Engineer: The target is bacterial 50S ribosomal protein L22: MMSSKVMPRSKGLNLRCKPQMINRAAHRVRGMAVSDAILRLTSQNDKASRLLLKLLNEAIANAEHNLELPSASLFVSCINVGKGVAMKRFRPVMRGMAHKYKKRTTNVEIILGTGEANG

The starting nanobody, numbered sequentially along its chain, is: EVQLVESGGGLVQAGGSLRLSCVASGIDISYDMLAWYRQPPGNERDWVATIMNSITVYADSVKGRFTVSRDNAKNTLYLQMNSLEPEDTATYYCWDLDYEIWGQGTLVTVSS

Here is the predicted structure of the unmutated complex.
Amino acid sequence: MMSSKVMPRSKGLNLRCKPQMINRAAHRVRGMAVSDAILRLTSQNDKASRLLLKLLNEAIANAEHNLELPSASLFVSCINVGKGVAMKRFRPVMRGMAHKYKKRTTNVEIILGTGEANG
Amino acid sequence: EVQLVESGGGLVQAGGSLRLSCVASGIDISYDMLAWYRQPPGNERDWVATIMNSITVYADSVKGRFTVSRDNAKNTLYLQMNSLEPEDTATYYCWDLDYEIWGQGTLVTVSS
Repeated sequence: MMSSKVMPRSKGLNLRCKPQMINRAAHRVRGMAVSDAILRLTSQNDKASRLLLKLLNEAIANAEHNLELPSASLFVSCINVGKGVAMKRFRPVMRGMAHKYKKRTTNVEIILGTGEANG
Repeated sequence: EVQLVESGGGLVQAGGSLRLSCVASGIDISYDMLAWYRQPPGNERDWVATIMNSITVYADSVKGRFTVSRDNAKNTLYLQMNSLEPEDTATYYCWDLDYEIWGQGTLVTVSS
């Protein structure tokens, strides 16, 4: 099958960063050439940006290694951000009591396009 | 026992060149995201360059003068710095994003 619908991608499940933070960082790089996205995410140097950089690196590696696409032609076509599982956590408080709280996680998928895409 | 060790820093005259090395031990950096940062005296640490797979990206202030590369056989990251300016004076650090570790830094001083 010679379908061109196979697009380089990467997934991160249950990342330990709030969906709002990831989506804010993702908004700033959607549609960018991968080199520009790397610049933007590197300059921000926050947890969300570092997580997206790891996923972007994986997607680029998939493009270069599996699809033999030139990295210069790659751009961020789509970043899907969804809620992951919530982790129950306890925090010590006064008198040795523990306080229950939730740690939200995020599912992220980065999909790359080639320079032939209209973006 | 994972560590990054930078070397190659020193005193150089403006217009000169230096090559920095960052040797990794305890990990294999062949596919890692690697970066160089620098901290000028009295300032925050600034990003310089990143290498991700075959992609290299540079801060505007060093573009055209600096080249990042890696030698997987030697487990080493390099920064070739040409046409150095006094503003390039800083302690240079290598960073492995995948392991989230910094080297201890190497000082570069560019005199006018």

All structures and binding effects here are computed predictions, not laboratory measurements.

Relative to the starting design, is N53L a tighter or a looser binder?

Analyst: Far looser, by prediction. The binder's Asn53, in CDR2, hydrogen-bonds to target Asn57, including its backbone, and rests against target Ile60 and Ala61. Leucine's side chain cannot form those bonds, which may be why the design has no reliable binding pose.

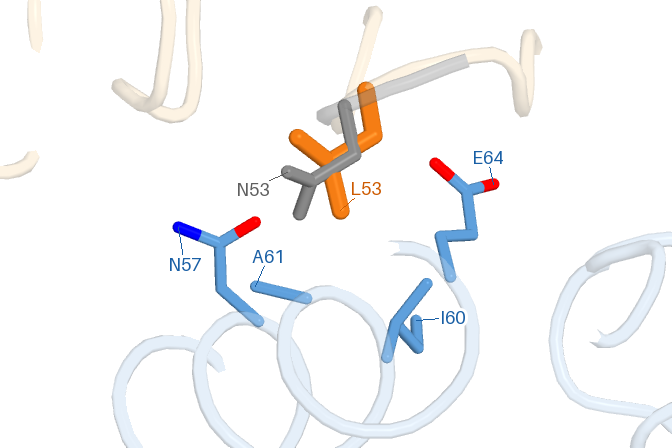
N53L beside target Asn57, Ile60, Ala61 and Glu64, with the old side chain gray, the new one orange and target residues blue. Dashes in these pictures mark polar contacts in a single prediction; only those that persist from model to model count as bonds in the text.

Engineer: Does N53F+L97Y improve binding, or is it a liability?

Analyst: It's a large predicted liability. Phenylalanine also removes the polar group at binder position 53, while tyrosine replaces a CDR3 leucine lying against target Arg50, Leu53 and Lys54. No convincing complex emerges, and the two effects can't be separated.

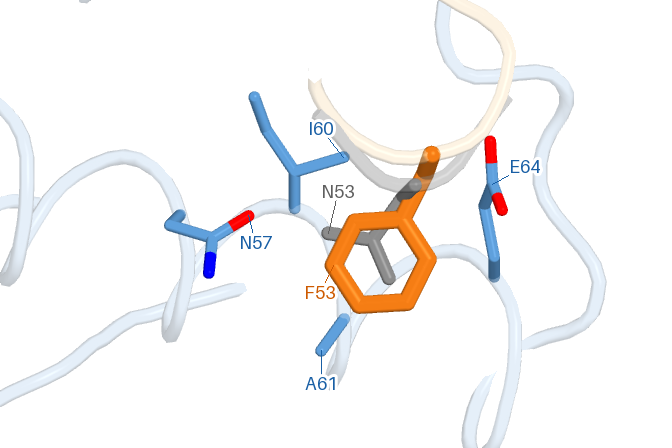
N53F with target Asn57, Ile60, Ala61 and Glu64.

Engineer: Would D32H be expected to raise or lower binding?

Analyst: Neither; it would likely leave binding about unchanged, so the parent stays. Asp32 in CDR1 has no steady target contact, and histidine only grazes target Asn57. Binder Glu100 loses its salt bridge to target Lys54 without an evident net cost.

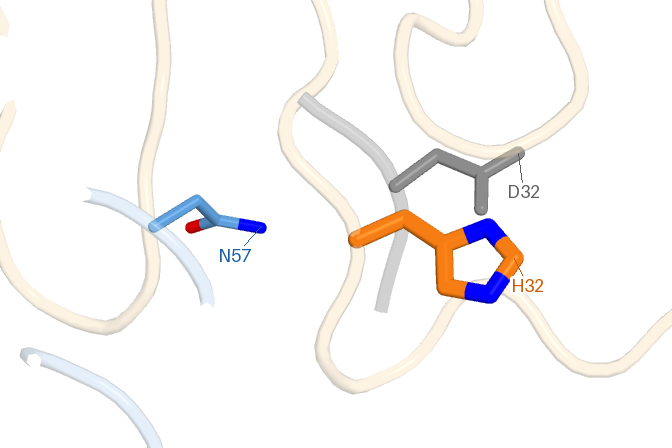
D32H with target Asn57.

Engineer: Would D98F hurt the binder's grip?

Analyst: No, it is predicted to improve it, and this design becomes the parent. Both aspartate and phenylalanine at this CDR3 position merely brush target Lys54. Binder Met52 gains contact with target Ile60, but the local contacts don't explain the improvement.

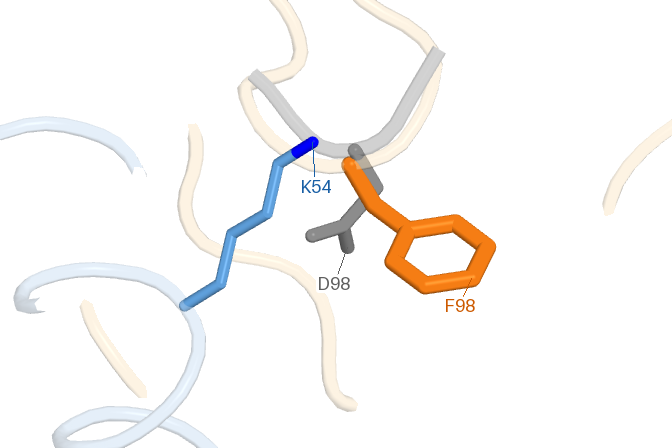
D98F with target Lys54.

Engineer: Does N53L+L97Q tend to improve or spoil binding?

Analyst: It spoils predicted binding badly, leaving no dependable pose. The hydrogen bonds from binder Asn53 to target Asn57 are again forfeited. N53L was already very damaging alone, so this says little about glutamine at position 97.

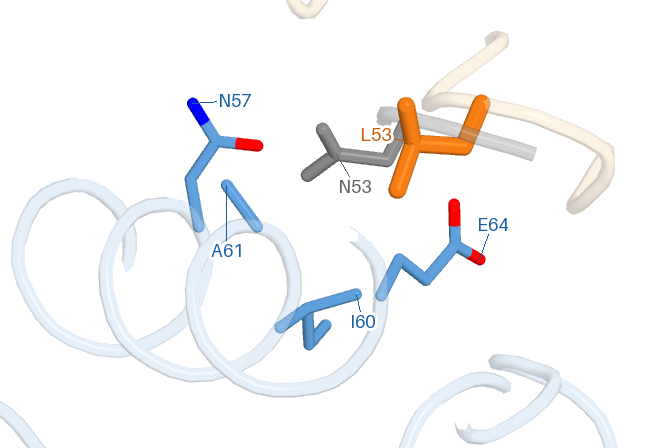
N53L with target Asn57, Ile60, Ala61 and Glu64.

Engineer: Is D32E+I55G predicted to strengthen or weaken binding?

Analyst: Predicted to weaken it greatly, with no settled pose. Ile55 in CDR2 nestles among target Val34, Ser35, Ile38, Ile60 and Ser71. Glycine removes that largely hydrophobic packing and makes the loop more flexible. That seems a likelier cause than lengthening the binder's peripheral Asp32, though neither replacement is isolated.

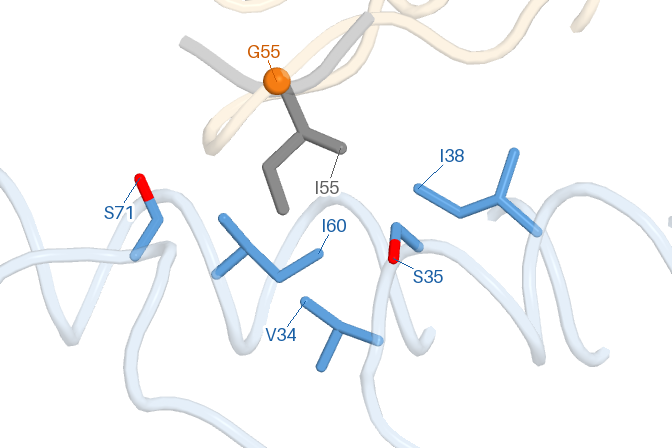
I55G laid onto the parent's pose, with target Val34, Ser35, Ile38, Ile60 and Ser71.

Engineer: Relative to the parent, is S54N tighter or looser?

Analyst: Looser, as modelled. Ser54 in CDR2 hydrogen-bonds to target Glu64 and Ser71, with a backbone bond to Glu64 as well. Asparagine still bonds to Glu64 but loses the backbone bond and Ser71, suggesting that the small hydroxyl fits better than a longer amide.

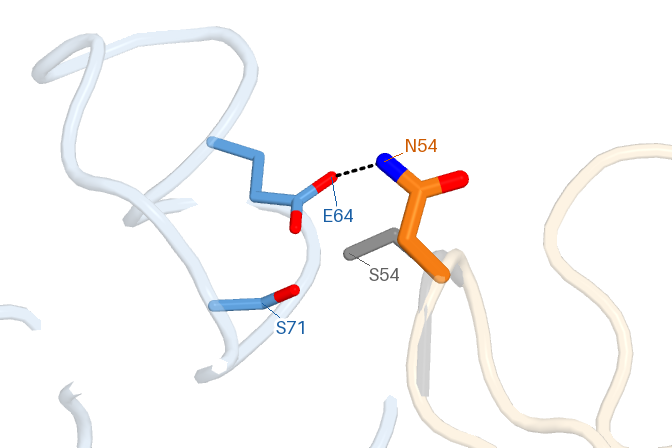
S54N with target Glu64 and Ser71.

Engineer: Is Y58F+F98V an improvement or a liability?

Analyst: Neither; it's predicted to be about neutral, and the parent stays. CDR2 position 58 skims target Leu39 with or without its hydroxyl. Binder position 98 trades a glancing contact with target Lys54 for one with Asn57, and binder Leu97 comes off target Arg50. Both replaced residues appear peripheral.

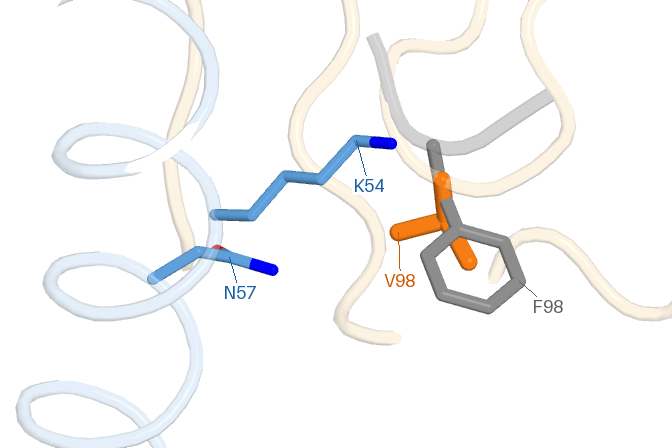
F98V with target Lys54 and Asn57.

Engineer: Would L97I be expected to raise or lower binding?

Analyst: Lower it sharply, most likely. Binder Leu97 lies against target Arg50, Leu53 and Lys54, whereas the isoleucine design can't be placed reliably. Isoleucine is similarly hydrophobic but branches closer to the backbone, so shape or loop conformation may be the problem.

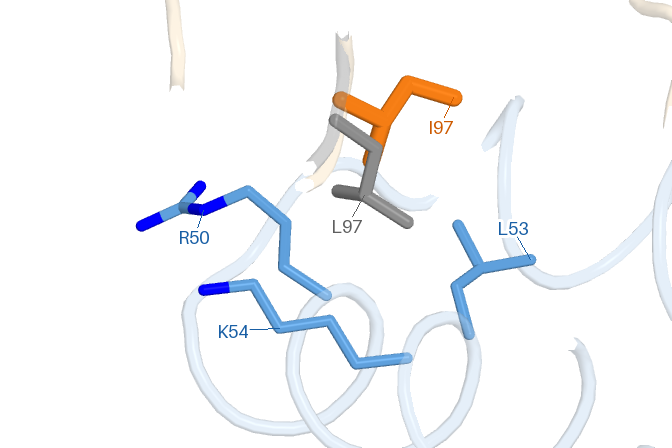
L97I laid onto the parent's pose, with target Arg50, Leu53 and Lys54.

Engineer: Would Y31D+N53I hurt the grip?

Analyst: Yes, predicted binding weakens greatly, and no clear pose remains. Tyr31 in CDR1 makes a backbone hydrogen bond to target Asn57, which binder Asn53 also engages. Isoleucine removes the bonding amide, while aspartate puts a charge in place of a ring. Either could contribute.

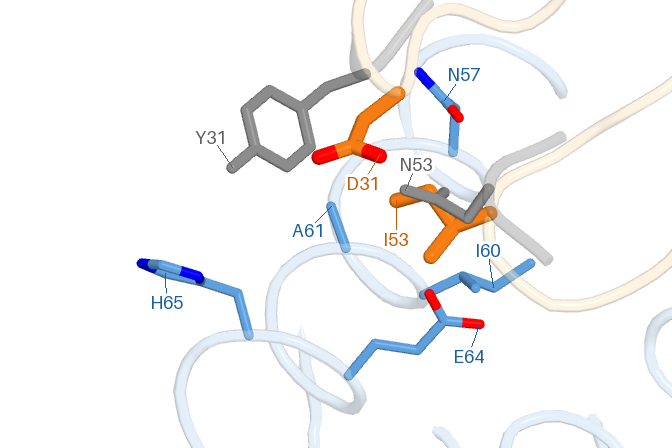
Y31D+N53I laid onto the parent's pose, with target Asn57, Ile60, Ala61, Glu64 and His65.

Engineer: Does D32E+L97Y tend to improve or spoil binding?

Analyst: It tends to spoil it in the predictions. Binder position 32 loses its faint touch on target Asn57, and Tyr97 meets target Thr42 instead of Arg50, Leu53 and Lys54, perhaps because the ring doesn't fit leucine's place. New contacts from binder Met52 to target Leu53 and binder Glu100 to target Arg50 don't compensate.

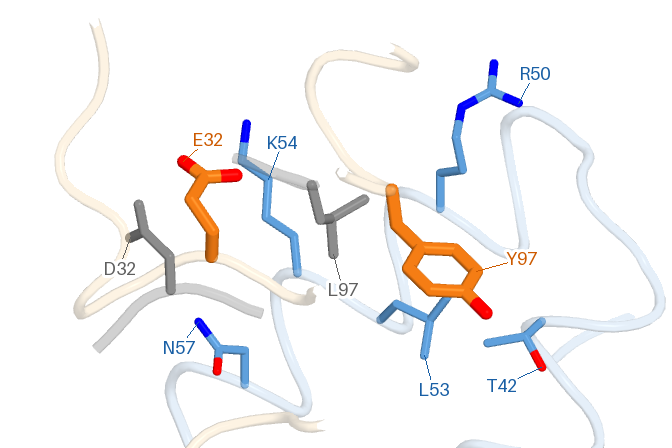
D32E+L97Y with target Thr42, Arg50, Leu53, Lys54 and Asn57.

Engineer: Is D32H+N53Q predicted to strengthen or weaken binding?

Analyst: Predicted to strengthen it, so both replacements join the parent. Binder Gln53 still hydrogen-bonds to target Asn57, though no longer to its backbone, and stays against Ile60 and Ala61. Binder His32 only grazes the target, while Met52 gains target Leu53. D32H alone was neutral on an earlier parent, which suggests the longer amide or the combination is responsible.

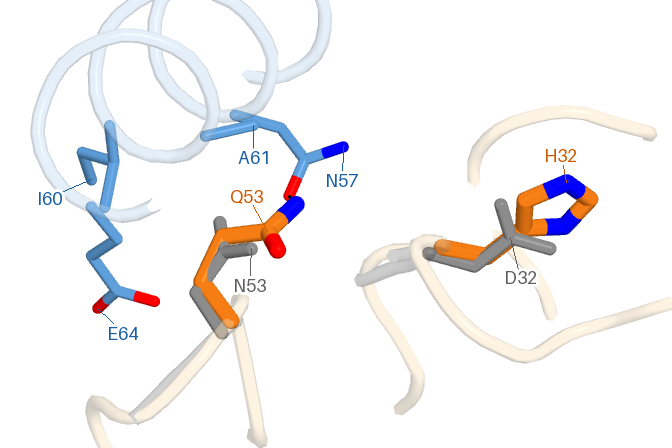
D32H+N53Q with target Asn57, Ile60, Ala61 and Glu64.

Engineer: Is V57S+F98W tighter or looser than this parent?

Analyst: Looser, by prediction. Val57 in CDR2 covers target Ser35, Ile38 and Leu39, but serine keeps only Leu39. Binder Trp98 now leans on target Lys54. The lost hydrophobic packing plausibly outweighs that gain, although the replacements aren't separated.

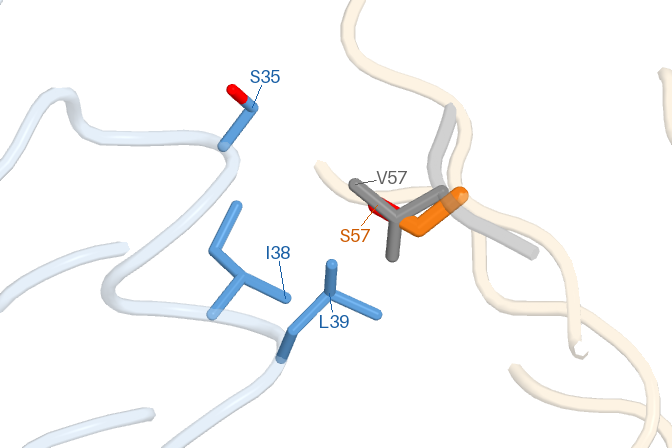
V57S with target Ser35, Ile38 and Leu39.

Engineer: Does M52H+I55Y improve binding, or is it a liability?

Analyst: It's a severe predicted liability, with no trustworthy pose. Met52 in CDR2 contacts target Ile38, Leu53, Leu56, Asn57 and Ile60, and binder Ile55 shares Ile38 and Ile60. Rigid, more polar rings may crowd this mostly hydrophobic surface.

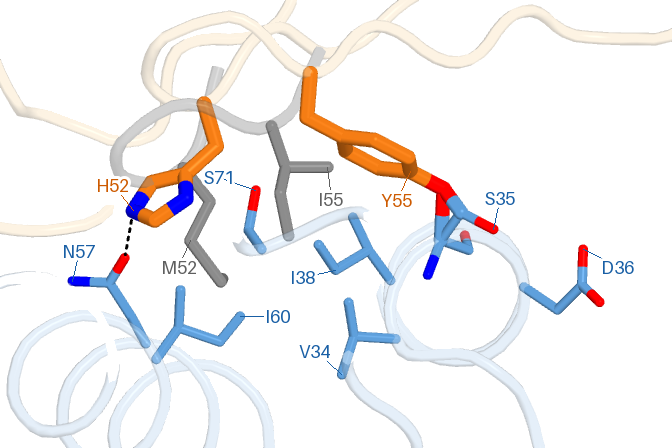
M52H+I55Y with target Val34, Ser35, Ile38, Asn57, Ile60 and Ser71.

Engineer: Would Q53S be expected to raise or lower binding?

Analyst: Lower it, most likely. Serine hydrogen-bonds to target Glu64 but gives up glutamine's bond to Asn57 and its packing against Ile60 and Ala61. Binder Ser54 also loses its backbone bond to target Glu64. Polarity alone seems insufficient without the reach of an amide.

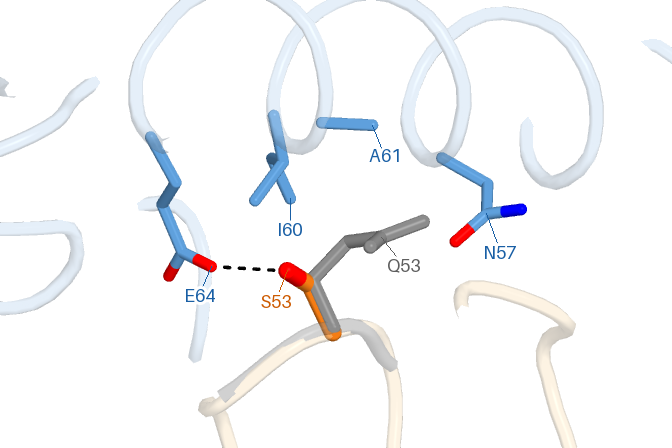
Q53S with target Asn57, Ile60, Ala61 and Glu64.

Engineer: Would M52A+L97N hurt the grip?

Analyst: No, predicted binding improves, and this becomes the parent. Binder Ala52 keeps only light contact with target Ile38, Asn57 and Ile60, but Met33 in CDR1 gains packing against target Ile38 and Asn57, perhaps using the vacated room. Binder Asn97 exchanges leucine's packing for a hydrogen bond to the backbone of target Lys54. Neither replacement can take the credit alone.

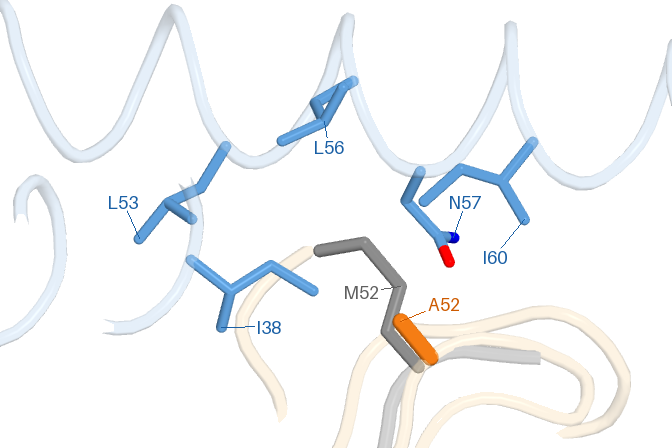
M52A with target Ile38, Leu53, Leu56, Asn57 and Ile60.

Engineer: Does S54A+N97S tend to improve or spoil binding?

Analyst: It spoils modelled binding badly. Binder Ala54 keeps the backbone bond to target Glu64 but lacks the hydroxyl that bonds to Glu64 and Ser71. Binder Ser97 loses the bond to target Lys54's backbone. Elsewhere, binder Gln53 gains packing on target Glu64, but Val57 leaves target Leu39 and Glu100 loses its salt bridge to target Arg50. Losses in both loops probably contribute.

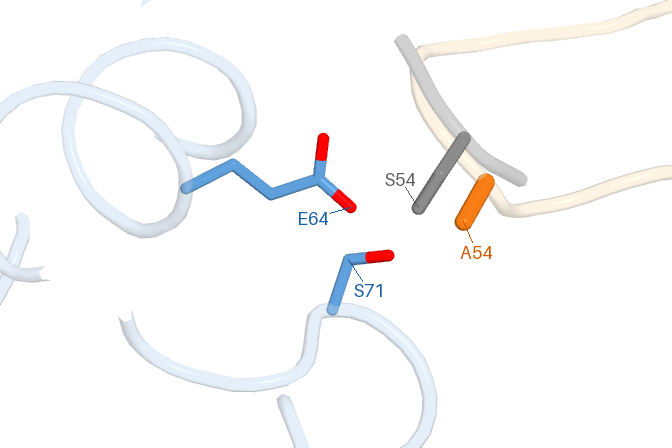
S54A with target Glu64 and Ser71.

Engineer: Is S54G+V57M predicted to strengthen or weaken binding?

Analyst: Predicted to weaken it greatly, with no credible pose. Glycine removes the hydroxyl serving target Glu64 and Ser71, and methionine may be too long for valine's place against target Ser35, Ile38 and Leu39. Their shares of the loss are unclear.

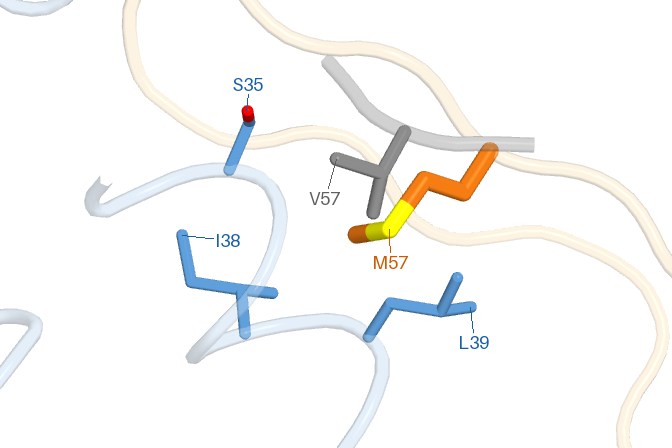
V57M with target Ser35, Ile38 and Leu39.

Engineer: Is S54H+V57I tighter or looser than the parent?

Analyst: Far looser, as computed. Binder Ile57 keeps valine's contacts, whereas His54 bonds to target Glu64 but loses the backbone bond and target Ser71. Binder Thr50 also leaves target Ile38, and Gln53 loses a hydrogen bond to target His65. The bulky histidine is the likelier cause, though it isn't isolated.

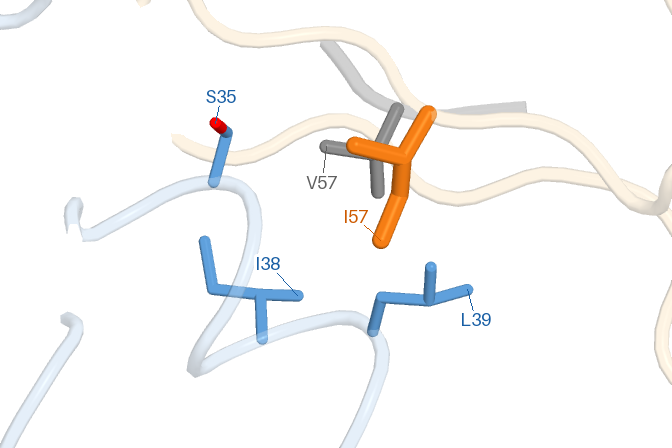
V57I with target Ser35, Ile38 and Leu39.

Engineer: Which design is best overall?

Analyst: The one carrying D32H+M52A+N53Q+L97N+D98F, predicted to bind far better than the start, with a confidently modelled interface: EVQLVESGGGLVQAGGSLRLSCVASGIDISYHMLAWYRQPPGNERDWVATIAQSITVYADSVKGRFTVSRDNAKNTLYLQMNSLEPEDTATYYCWDNFYEIWGQGTLVTVSS

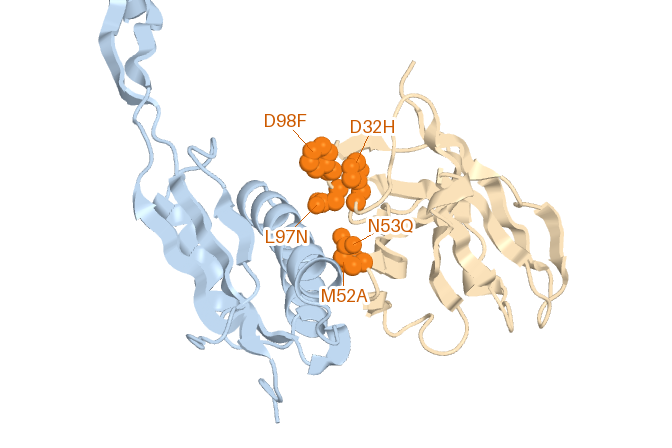
The whole final complex, with the target pale blue, the binder pale orange and side chains that differ from the start as orange spheres.

Engineer: What does this target want from a binder?

Analyst: The predictions favor a CDR2 that combines hydrogen bonds with compact hydrophobic packing on the target's helices. Binder position 53 does best with an amide that bonds to target Asn57 while lying against Ile60 and Ala61. Position 54 favors serine for target Glu64 and Ser71. Binder Ile55 and Val57 cover the patch around target Val34, Ile38, Leu39 and Ile60, supported by binder Met33, Thr50 and framework Trp47.

Around that core, binder Tyr31 makes a backbone bond to target Asn57, and acidic Glu100 pairs with target Arg50 and Lys54. Binder Ala52 and Asn97 are favored as a pair. Positions 32, 58 and 98 appear more tolerant, although phenylalanine beats aspartate at 98.

The predictions argue against hydrophobic residues or serine at binder position 53, replacing Ser54, and isoleucine at 97. Designs with glycine or tyrosine at 55, serine at 57 or tyrosine at 97 also fare poorly, though that evidence comes only from combined replacements.